# Designing a minibinder against a nuclear transport factor 2 family protein

The target was a bacterial nuclear transport factor 2 family protein.

Target sequence: MNRLIAALFALLATTAAAQDTDAEGELRQLLDEFMAGASANDAEMHDRFWSEDLVYTSSSGKRFGKAEIMQGLAEAPAEPEQAGPTYSARAVETRVFGDTAVITFTLVASTDGDEETRYFNTGVFRLDSDQWRAVAWQATKAVD

Starting binder: QETRRERLIREARRAWSKIMRMDEFQKEIRKKIKELEKKIKKAGGEGAEELEEELRKSKRMLFYYEIMEALYMLQLMFALALLESL

Co-folded model of the target and the binder:
Amino acid sequence: MNRLIAALFALLATTAAAQDTDAEGELRQLLDEFMAGASANDAEMHDRFWSEDLVYTSSSGKRFGKAEIMQGLAEAPAEPEQAGPTYSARAVETRVFGDTAVITFTLVASTDGDEETRYFNTGVFRLDSDQWRAVAWQATKAVD
Amino acid sequence: QETRRERLIREARRAWSKIMRMDEFQKEIRKKIKELEKKIKKAGGEGAEELEEELRKSKRMLFYYEIMEALYMLQLMFALALLESL
């Protein structure tokens, strides 16, 4: 009797871990699809990616939502290419809480001979009708 | 045939190039905004109507450059994060 109860708890724990792994994999696939689509048709990918109730707070201290993002994409001018500083990402972490997920990471920007600049990022995703969408984003320039 | 790693590196470089262009556009438009504010102050009222409209348009465009830079920075960060997971 006690072994059956312990096996049931172990089975439930295994199922919960599998669900978290599936959501983490779904979020990684969403990010990969977002990156793959960004150069082809940004408007469709942004419409898919952002929730209608998004709150985005940028590192420059501006606050905007999905409507402003979609307007910015429509208004953006044509773009030439240039060389520039090196970027990297550190400490990428994804945490899943049922139908909510939090992604954190640090963007590191540096230029030749210049100080390293760090940006702390936190994104929150919600699962709506089997689709993950970003509902909150905060990017903050680190102070040293 | 392009690998996933090669695609992510290309997308990171593209996002970087766009960030740098948005930064240059922001610098230029901020300079224009400062010059317009000086002209409006010097005009002292009624004669400034066209200048004030140009200022509003310039501030709106600055806002869109800031939004686009934030989005390109996010794209860069996702490409780099995905690369680190390979």
């Amino acid at each position: 009797m006690n072994r059956l109860i312990a096996a049931l708890f172990a089975l439930l724990a295994t199922t919960a871990a599998a669900q978290d792994t599936d959501a983490e994999g779904e979020l990684r696939q969403l990010l990969d699809e977002f990156m793959a689509g960004a150069s082809a048709n940004d408007a469709e990918m942004h419409d898919r990616f952002w929730s209608e109730d998004l709150v985005y707070t940028s590192s420059s201290g501006k606050r905007f939502g999905k409507a402003e993002i979609m307007q910015g994409l429509a208004e953006a001018p044509a773009e030439p290419e240039q060389a520039g500083p090196t970027y990297s990402a550190r400490a990428v972490e994804t945490r899943v809480f049922g139908d909510t997920a939090v992604i954190t990471f640090t963007l590191v920007a540096s230029t030749d001979g210049d100080e390293e600049t760090r940006y702390f990022n936190t994104g929150v995703f919600r699962l709506d009708s089997d689709q993950w969408r970003a509902v909150a984003w905060q990017a903050t320039k680190a102070v040293d | 045939q392009e690998t996933r790693r090669e695609r992510l590196i290309r997308e990171a470089r593209r996002a970087w190039s766009k960030i740098m262009r948005m930064d240059e556009f922001q610098k230029e438009i901020r300079k224009k905004i400062k010059e317009l504010e000086k002209k409006i102050k010097k005009a002292g009222g009624e004669g400034a109507e066209e200048l004030e409209e140009e200022l509003r348009k310039s501030k709106r465009m600055l806002f869109y450059y800031e939004i686009m830079e934030a989005l390109y920075m996010l794209q860069l960060m996702f490409a780099l994060a995905l690369l680190e997971s390979l």

Every structure and every effect on binding described here came from computation, and none was measured.

## Trial 1: Y64I and L74N

In the binder's second helix, Y64 lay against target Q71, G72 and E75, and L74 against target W50 and W137. With both mutated, predicted affinity was about the same, and the starting binder remained the working design. I64 reached only target E75, while N74 traded the tryptophans for a hydrogen bond to target Y56. Gains and losses may have cancelled.

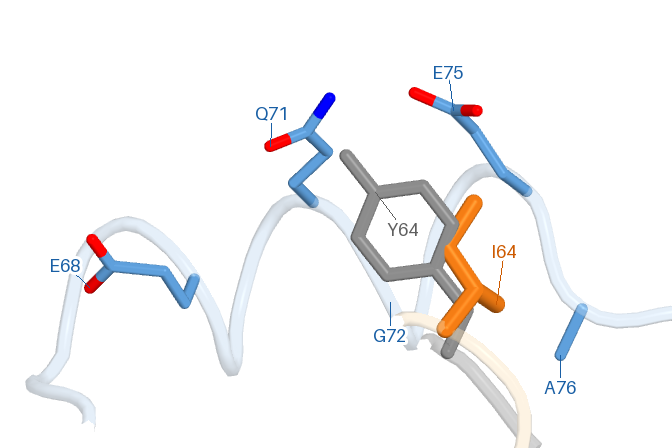
Y64I near target Q71, G72 and E75, with the old side chain gray, the new one orange and target residues blue. Each close-up shows one of several predicted models, with close polar atoms joined by dashes; the text counts only contacts that most of the models share.

## Trial 2: R14A, I19R and F25Y

In the first helix, R14 touched target S39, I19 had no steady partner, and F25 rested on target P77. Predicted binding was essentially unchanged, and the mutations were dropped. R19 and Y25 formed hydrogen bonds to target Y87 and E79, respectively, but these perhaps only offset packing lost at binder K18 and Y65.

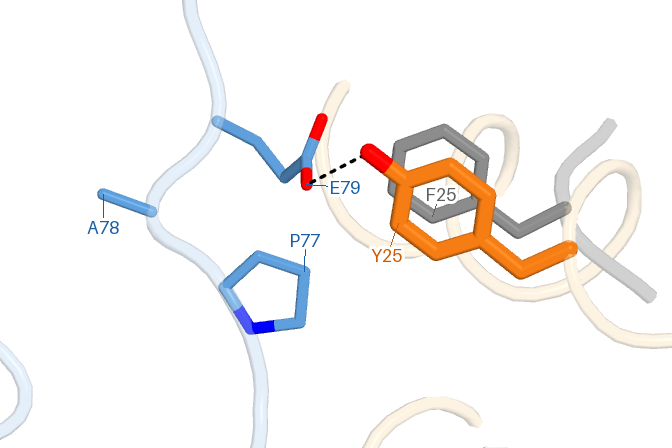
F25Y beside target P77, A78 and E79.

## Trial 3: Y64K, L74V and L80D

Binder Y64 touched target Q71, G72 and E75, L74 the two target tryptophans, and L80 target Y87 and S88. Replacing all three was expected to reduce affinity greatly. No reliable bound structure emerged, but putting charges at two packing positions could have been costly.

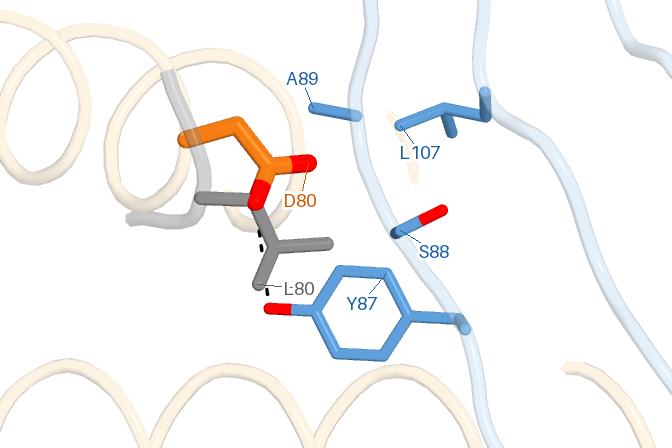
L80D near target Y87, S88, A89 and L107.

## Trial 4: R60K, A70R, L76M and A81R

Along the second helix, A70, L76 and A81 touched target Y56, Y87 and V92, respectively, while R60 had no regular contact. The variant was far less likely to bind, by the model. Its placement was uncertain, though long, charged arginines plausibly did not fit where alanines had sat.

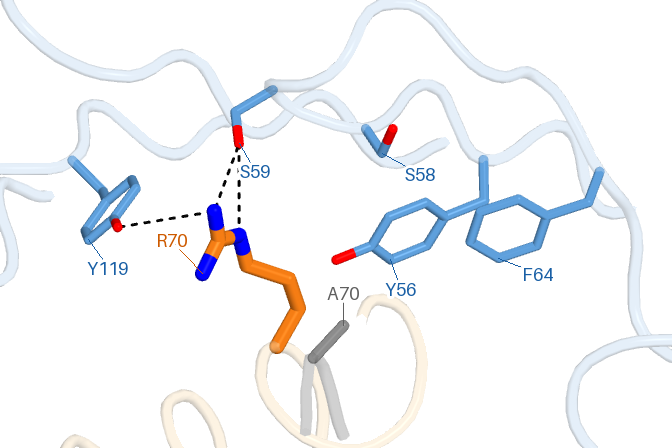
A70R among target Y56, S58, F64 and Y119.

## Trial 5: L8K and L74F

L8, in the first helix, only grazed target D32 and M35, whereas L74 sat against target W50 and W137. Predicted binding was weaker, and the new contacts could not be assigned. A rigid phenyl ring may have crowded the tryptophans, although L8K could also have contributed.

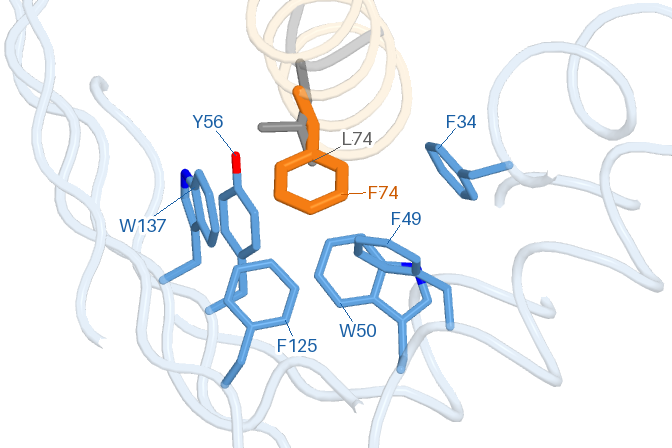
L74F among target F34, W50, Y56 and W137.

## Trial 6: M20A, F25W, R60I and F63W

Binder F25 and F63 contacted target P77 and E68, respectively; M20 brushed target Q82, and R60 lacked a steady partner. Together the mutations were predicted to destabilize the complex. The bulkier rings may have fitted poorly, but there was no dependable structure to check.

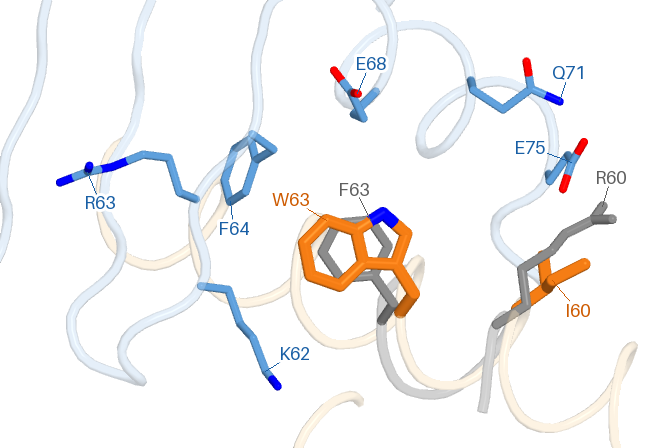
F63W and R60I near target K62, F64 and E68.

## Trial 7: E11R and A70R

E11 in the first helix leaned on target M35, and A70 in the second on target Y56. Predicted affinity was much lower, with no clear binding arrangement. A70R had now appeared in two large losses, suggesting limited room there, although neither trial isolated it.

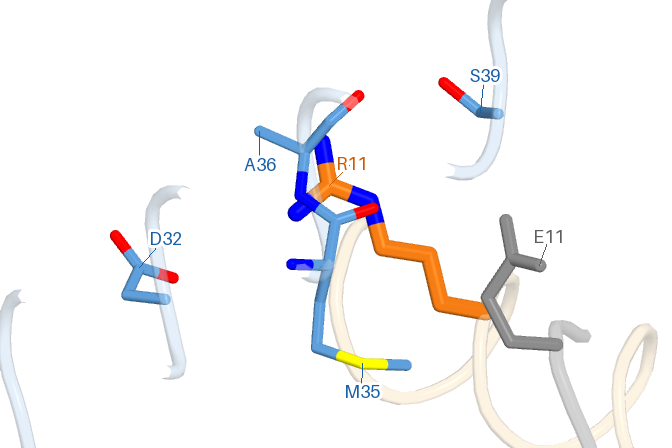
E11R near target D32, M35, A36 and S39.

## Trial 8: R7I, R21E, Y64D and Y65K

Binder R7 formed a salt bridge with target D32, and R21 touched target E79. Y64 lay along target Q71, G72 and E75, and Y65 on target P77. This set was predicted to destabilize the complex severely. The geometry was unresolved, but removing the salt bridge and adding acids near target glutamates probably worsened the charge match.

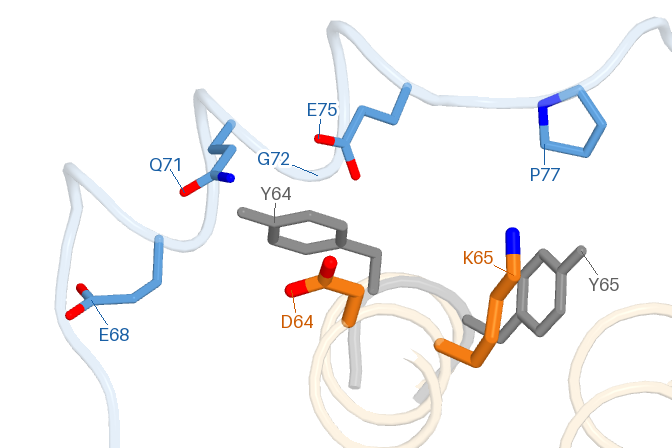
Y64D and Y65K near target E68, Q71, E75 and P77.

## Trial 9: A79R and E84D

Late in the second helix, A79 and E84 made only glancing contact with target M35 and A89, respectively. Predicted binding became far weaker, and the binder could not be placed reliably. The old contacts did not explain so large a loss; perhaps arginine lacked space.

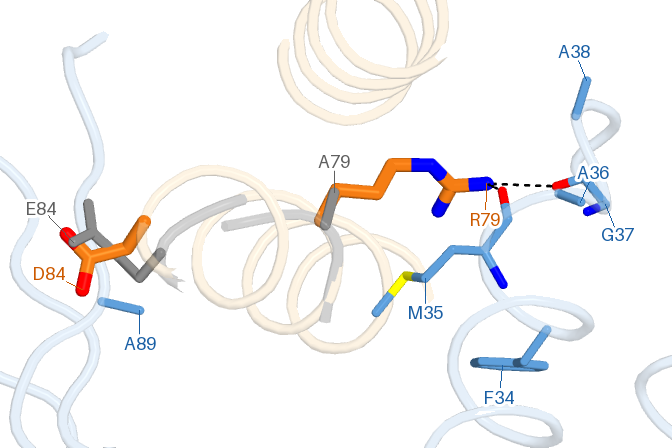
A79R and E84D with target F34, M35, A38 and A89.

## Trial 10: E66K and L74A

Binder E66 lay against target K62, and L74 against target W50 and W137. The pair was expected to reduce affinity sharply. No trustworthy complex resulted, but repulsion between lysines and a cavity left by alanine were both plausible causes.

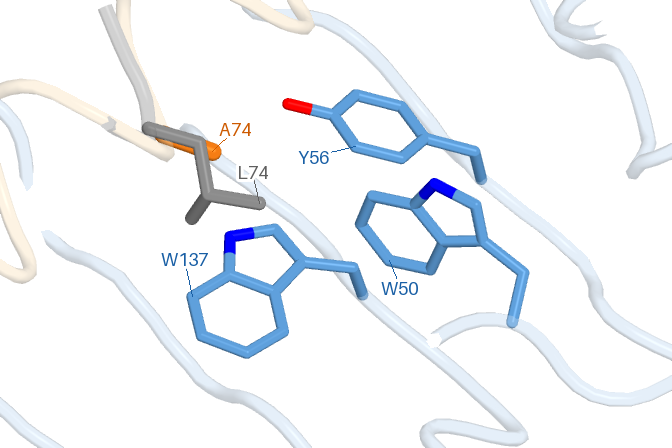
L74A beside target W50, Y56 and W137.

## Trial 11: K18R, L71I and L74N

Binder K18 touched target E79, L71 nestled among target H46, W50 and I69, and L74 met the target tryptophans. Predicted affinity was higher, and all three mutations entered the working design.

R18 formed a salt bridge with target D42, I71 added packing against target Y56, and N74 hydrogen-bonded to that tyrosine while touching target W137. Binder Q75 also gained a hydrogen bond to target H46. Asparagine, close to leucine in size, apparently suited this aromatic site because it found a polar partner. L74N had also been part of the neutral trial 1, so it could not be credited alone.

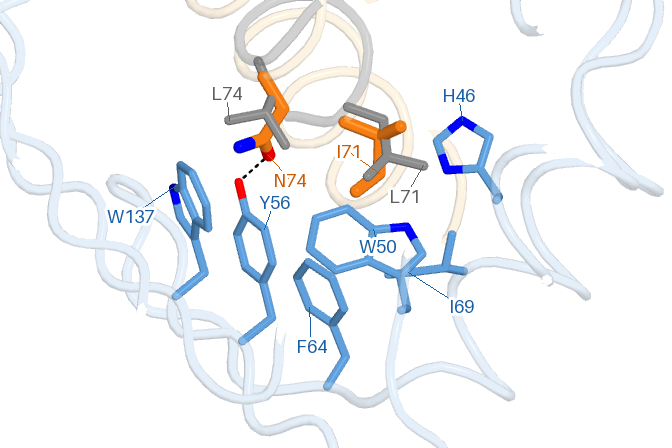
L71I and L74N among target H46, W50, Y56, I69 and W137.

## Trial 12: R10N, Y64T and M77Y

Binder R10 skimmed target S39, and Y64 covered target Q71, G72 and E75. M77, in the second helix, reached target F105, L107, N121 and W137. By the model, the variant was less likely to bind than the working design. T64 made only a hydrogen bond to target E75, Y77 lost target W137, and binder M73 lost target L107. Threonine probably covered too little surface, and tyrosine may have fitted less readily than flexible methionine.

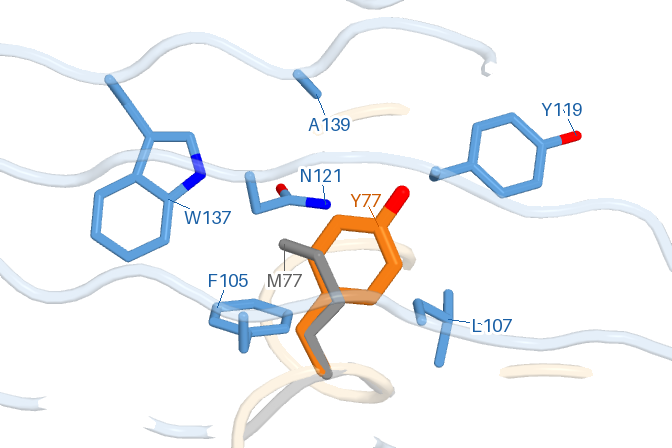
M77Y among target F105, L107, N121 and W137.

## Trial 13: W16A, E28A, M77G and S85K

W16, in the first helix, spread across target A83, G84, P85 and Y87, while M77 contacted target F105, L107, N121 and W137. Neither binder E28 nor S85, in the terminal loop, had a steady partner. The mutations were expected to enhance affinity greatly, and all were carried forward.

A16 kept only target Y87, G77 scarcely reached the target, and A28 remained unengaged. K85 now lay on target V92. Binder R14 gained a salt bridge with target E81, and binder E11 and R18 gained hydrogen bonds to the target backbone at S39 and A38, though R18 lost its salt bridge. Removing bulk may have let the helices settle more favorably, but no single mutation's share was established.

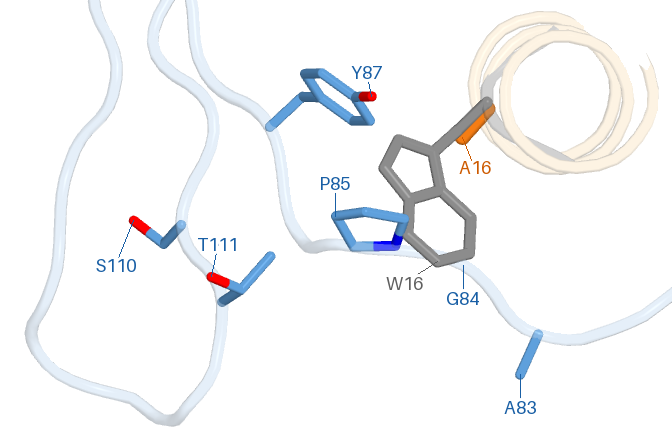
W16A beside target A83, G84, P85 and Y87.

## Trial 14: E11A and I71L

Binder E11 touched target M35 and hydrogen-bonded to target S39, while I71 contacted target W50, Y56 and I69. Predicted affinity hardly moved, so the working design stood. A11 lost the hydrogen bonds and L71 lost target Y56. Those contacts were perhaps dispensable, or balanced by new packing from binder S17 and L82.

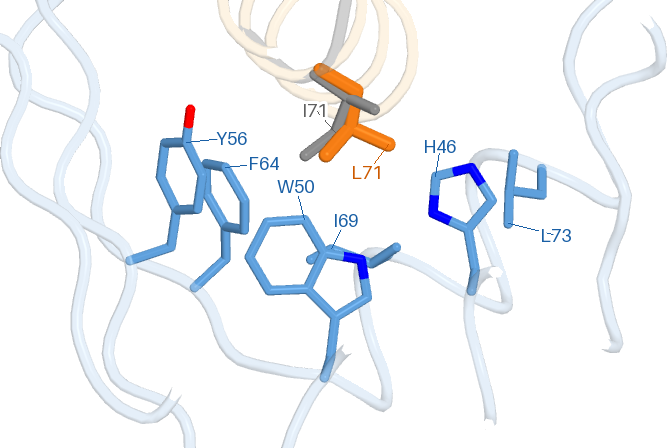
I71L among target W50, Y56 and I69.

## Trial 15: I19V and R21F

In the first helix, I19 lightly touched target Y87, and R21 hydrogen-bonded to target Q82. The pair was predicted to stabilize the complex and joined the working design. V19 remained marginal, whereas F21 lay across target E79, P80 and Q82, and binder R14 gained a salt bridge with target E79. Broader packing of a ring against this loop may have outweighed the lost hydrogen bonds, although R21F was not tested alone.

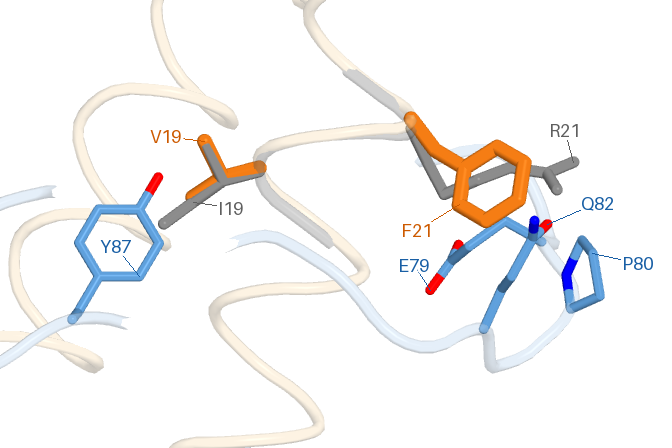
R21F and I19V with target E79, P80, Q82 and Y87.

## Trial 16: R7V, R10Q and R18I

Binder R7 and R10 only brushed target D32 and S39, respectively. R18 hydrogen-bonded to target N41 and the backbone of target A38 and S39, and formed a salt bridge with target E79. Predicted binding was much weaker. I18 merely touched target P80, while V7 and Q10 had no lasting contacts. Losing the polar network of R18 was the likeliest cause, perhaps compounded by removing positive charge near an acidic surface.

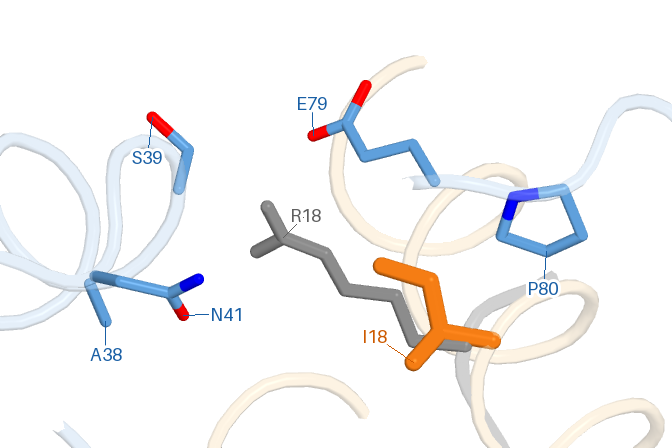
R18I near target A38, S39, N41, E79 and P80.

## Trial 17: L82A and E84D

At the end of the second helix, L82 rested on target L31 and D32, and E84 on target V92. Shortening both lowered predicted affinity. D84 still reached target V92 but A82 had no steady contact, pointing to lost leucine packing as the probable cost.

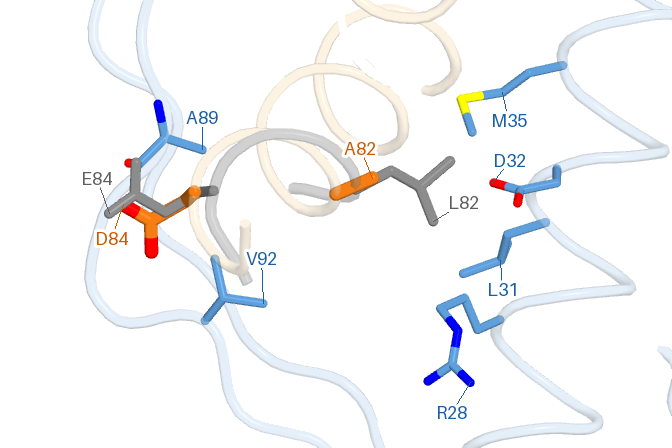
E84D and L82A near target L31, D32 and V92.

## The final design and what the predictions favor

The best design came from trial 15, with predicted affinity far higher than at the start. It carried W16A, K18R, I19V, R21F, E28A, L71I, L74N, M77G and S85K.

Final binder: QETRRERLIREARRAASRVMFMDEFQKAIRKKIKELEKKIKKAGGEGAEELEEELRKSKRMLFYYEIMEAIYMNQLGFALALLEKL

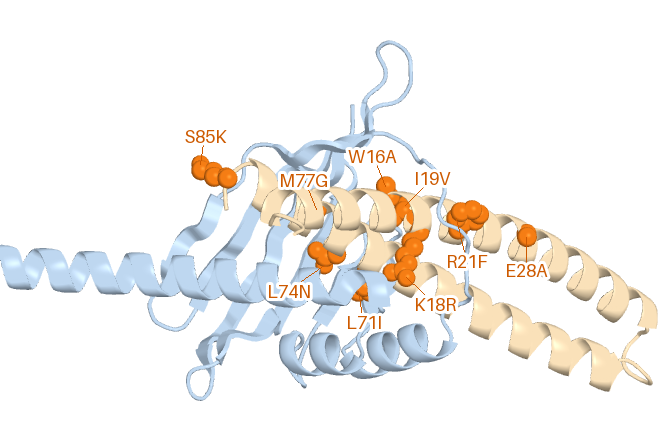
The final complex, with the target pale blue, the binder pale orange and side chains that differ from the start as orange spheres.

The predictions favored a largely hydrophobic second helix. Binder I67, I71, F78, L80 and L82 supplied packing, with F78, never mutated, lodged among target L31, F34, M35, F49, F105 and W137. Polar groups fitted where they had partners, as binder N74 did with target Y56 and binder Q75 with target H46.

On the first helix, they favored arginine at 18 to link target A38, S39, N41 and E79, and an aromatic ring at 21 against the target loop around P80. Small residues at binder positions 16 and 77 accompanied the largest predicted gain.

Because mutations came in groups, the cautions remained inferences. The predictions argued against arginine at binder positions 70, 79 and 81, charges at 64 and 80, a lysine facing target K62, and alanine, valine or phenylalanine at binder position 74. They also disfavored giving up the polar network of binder R18 or the packing of binder L82.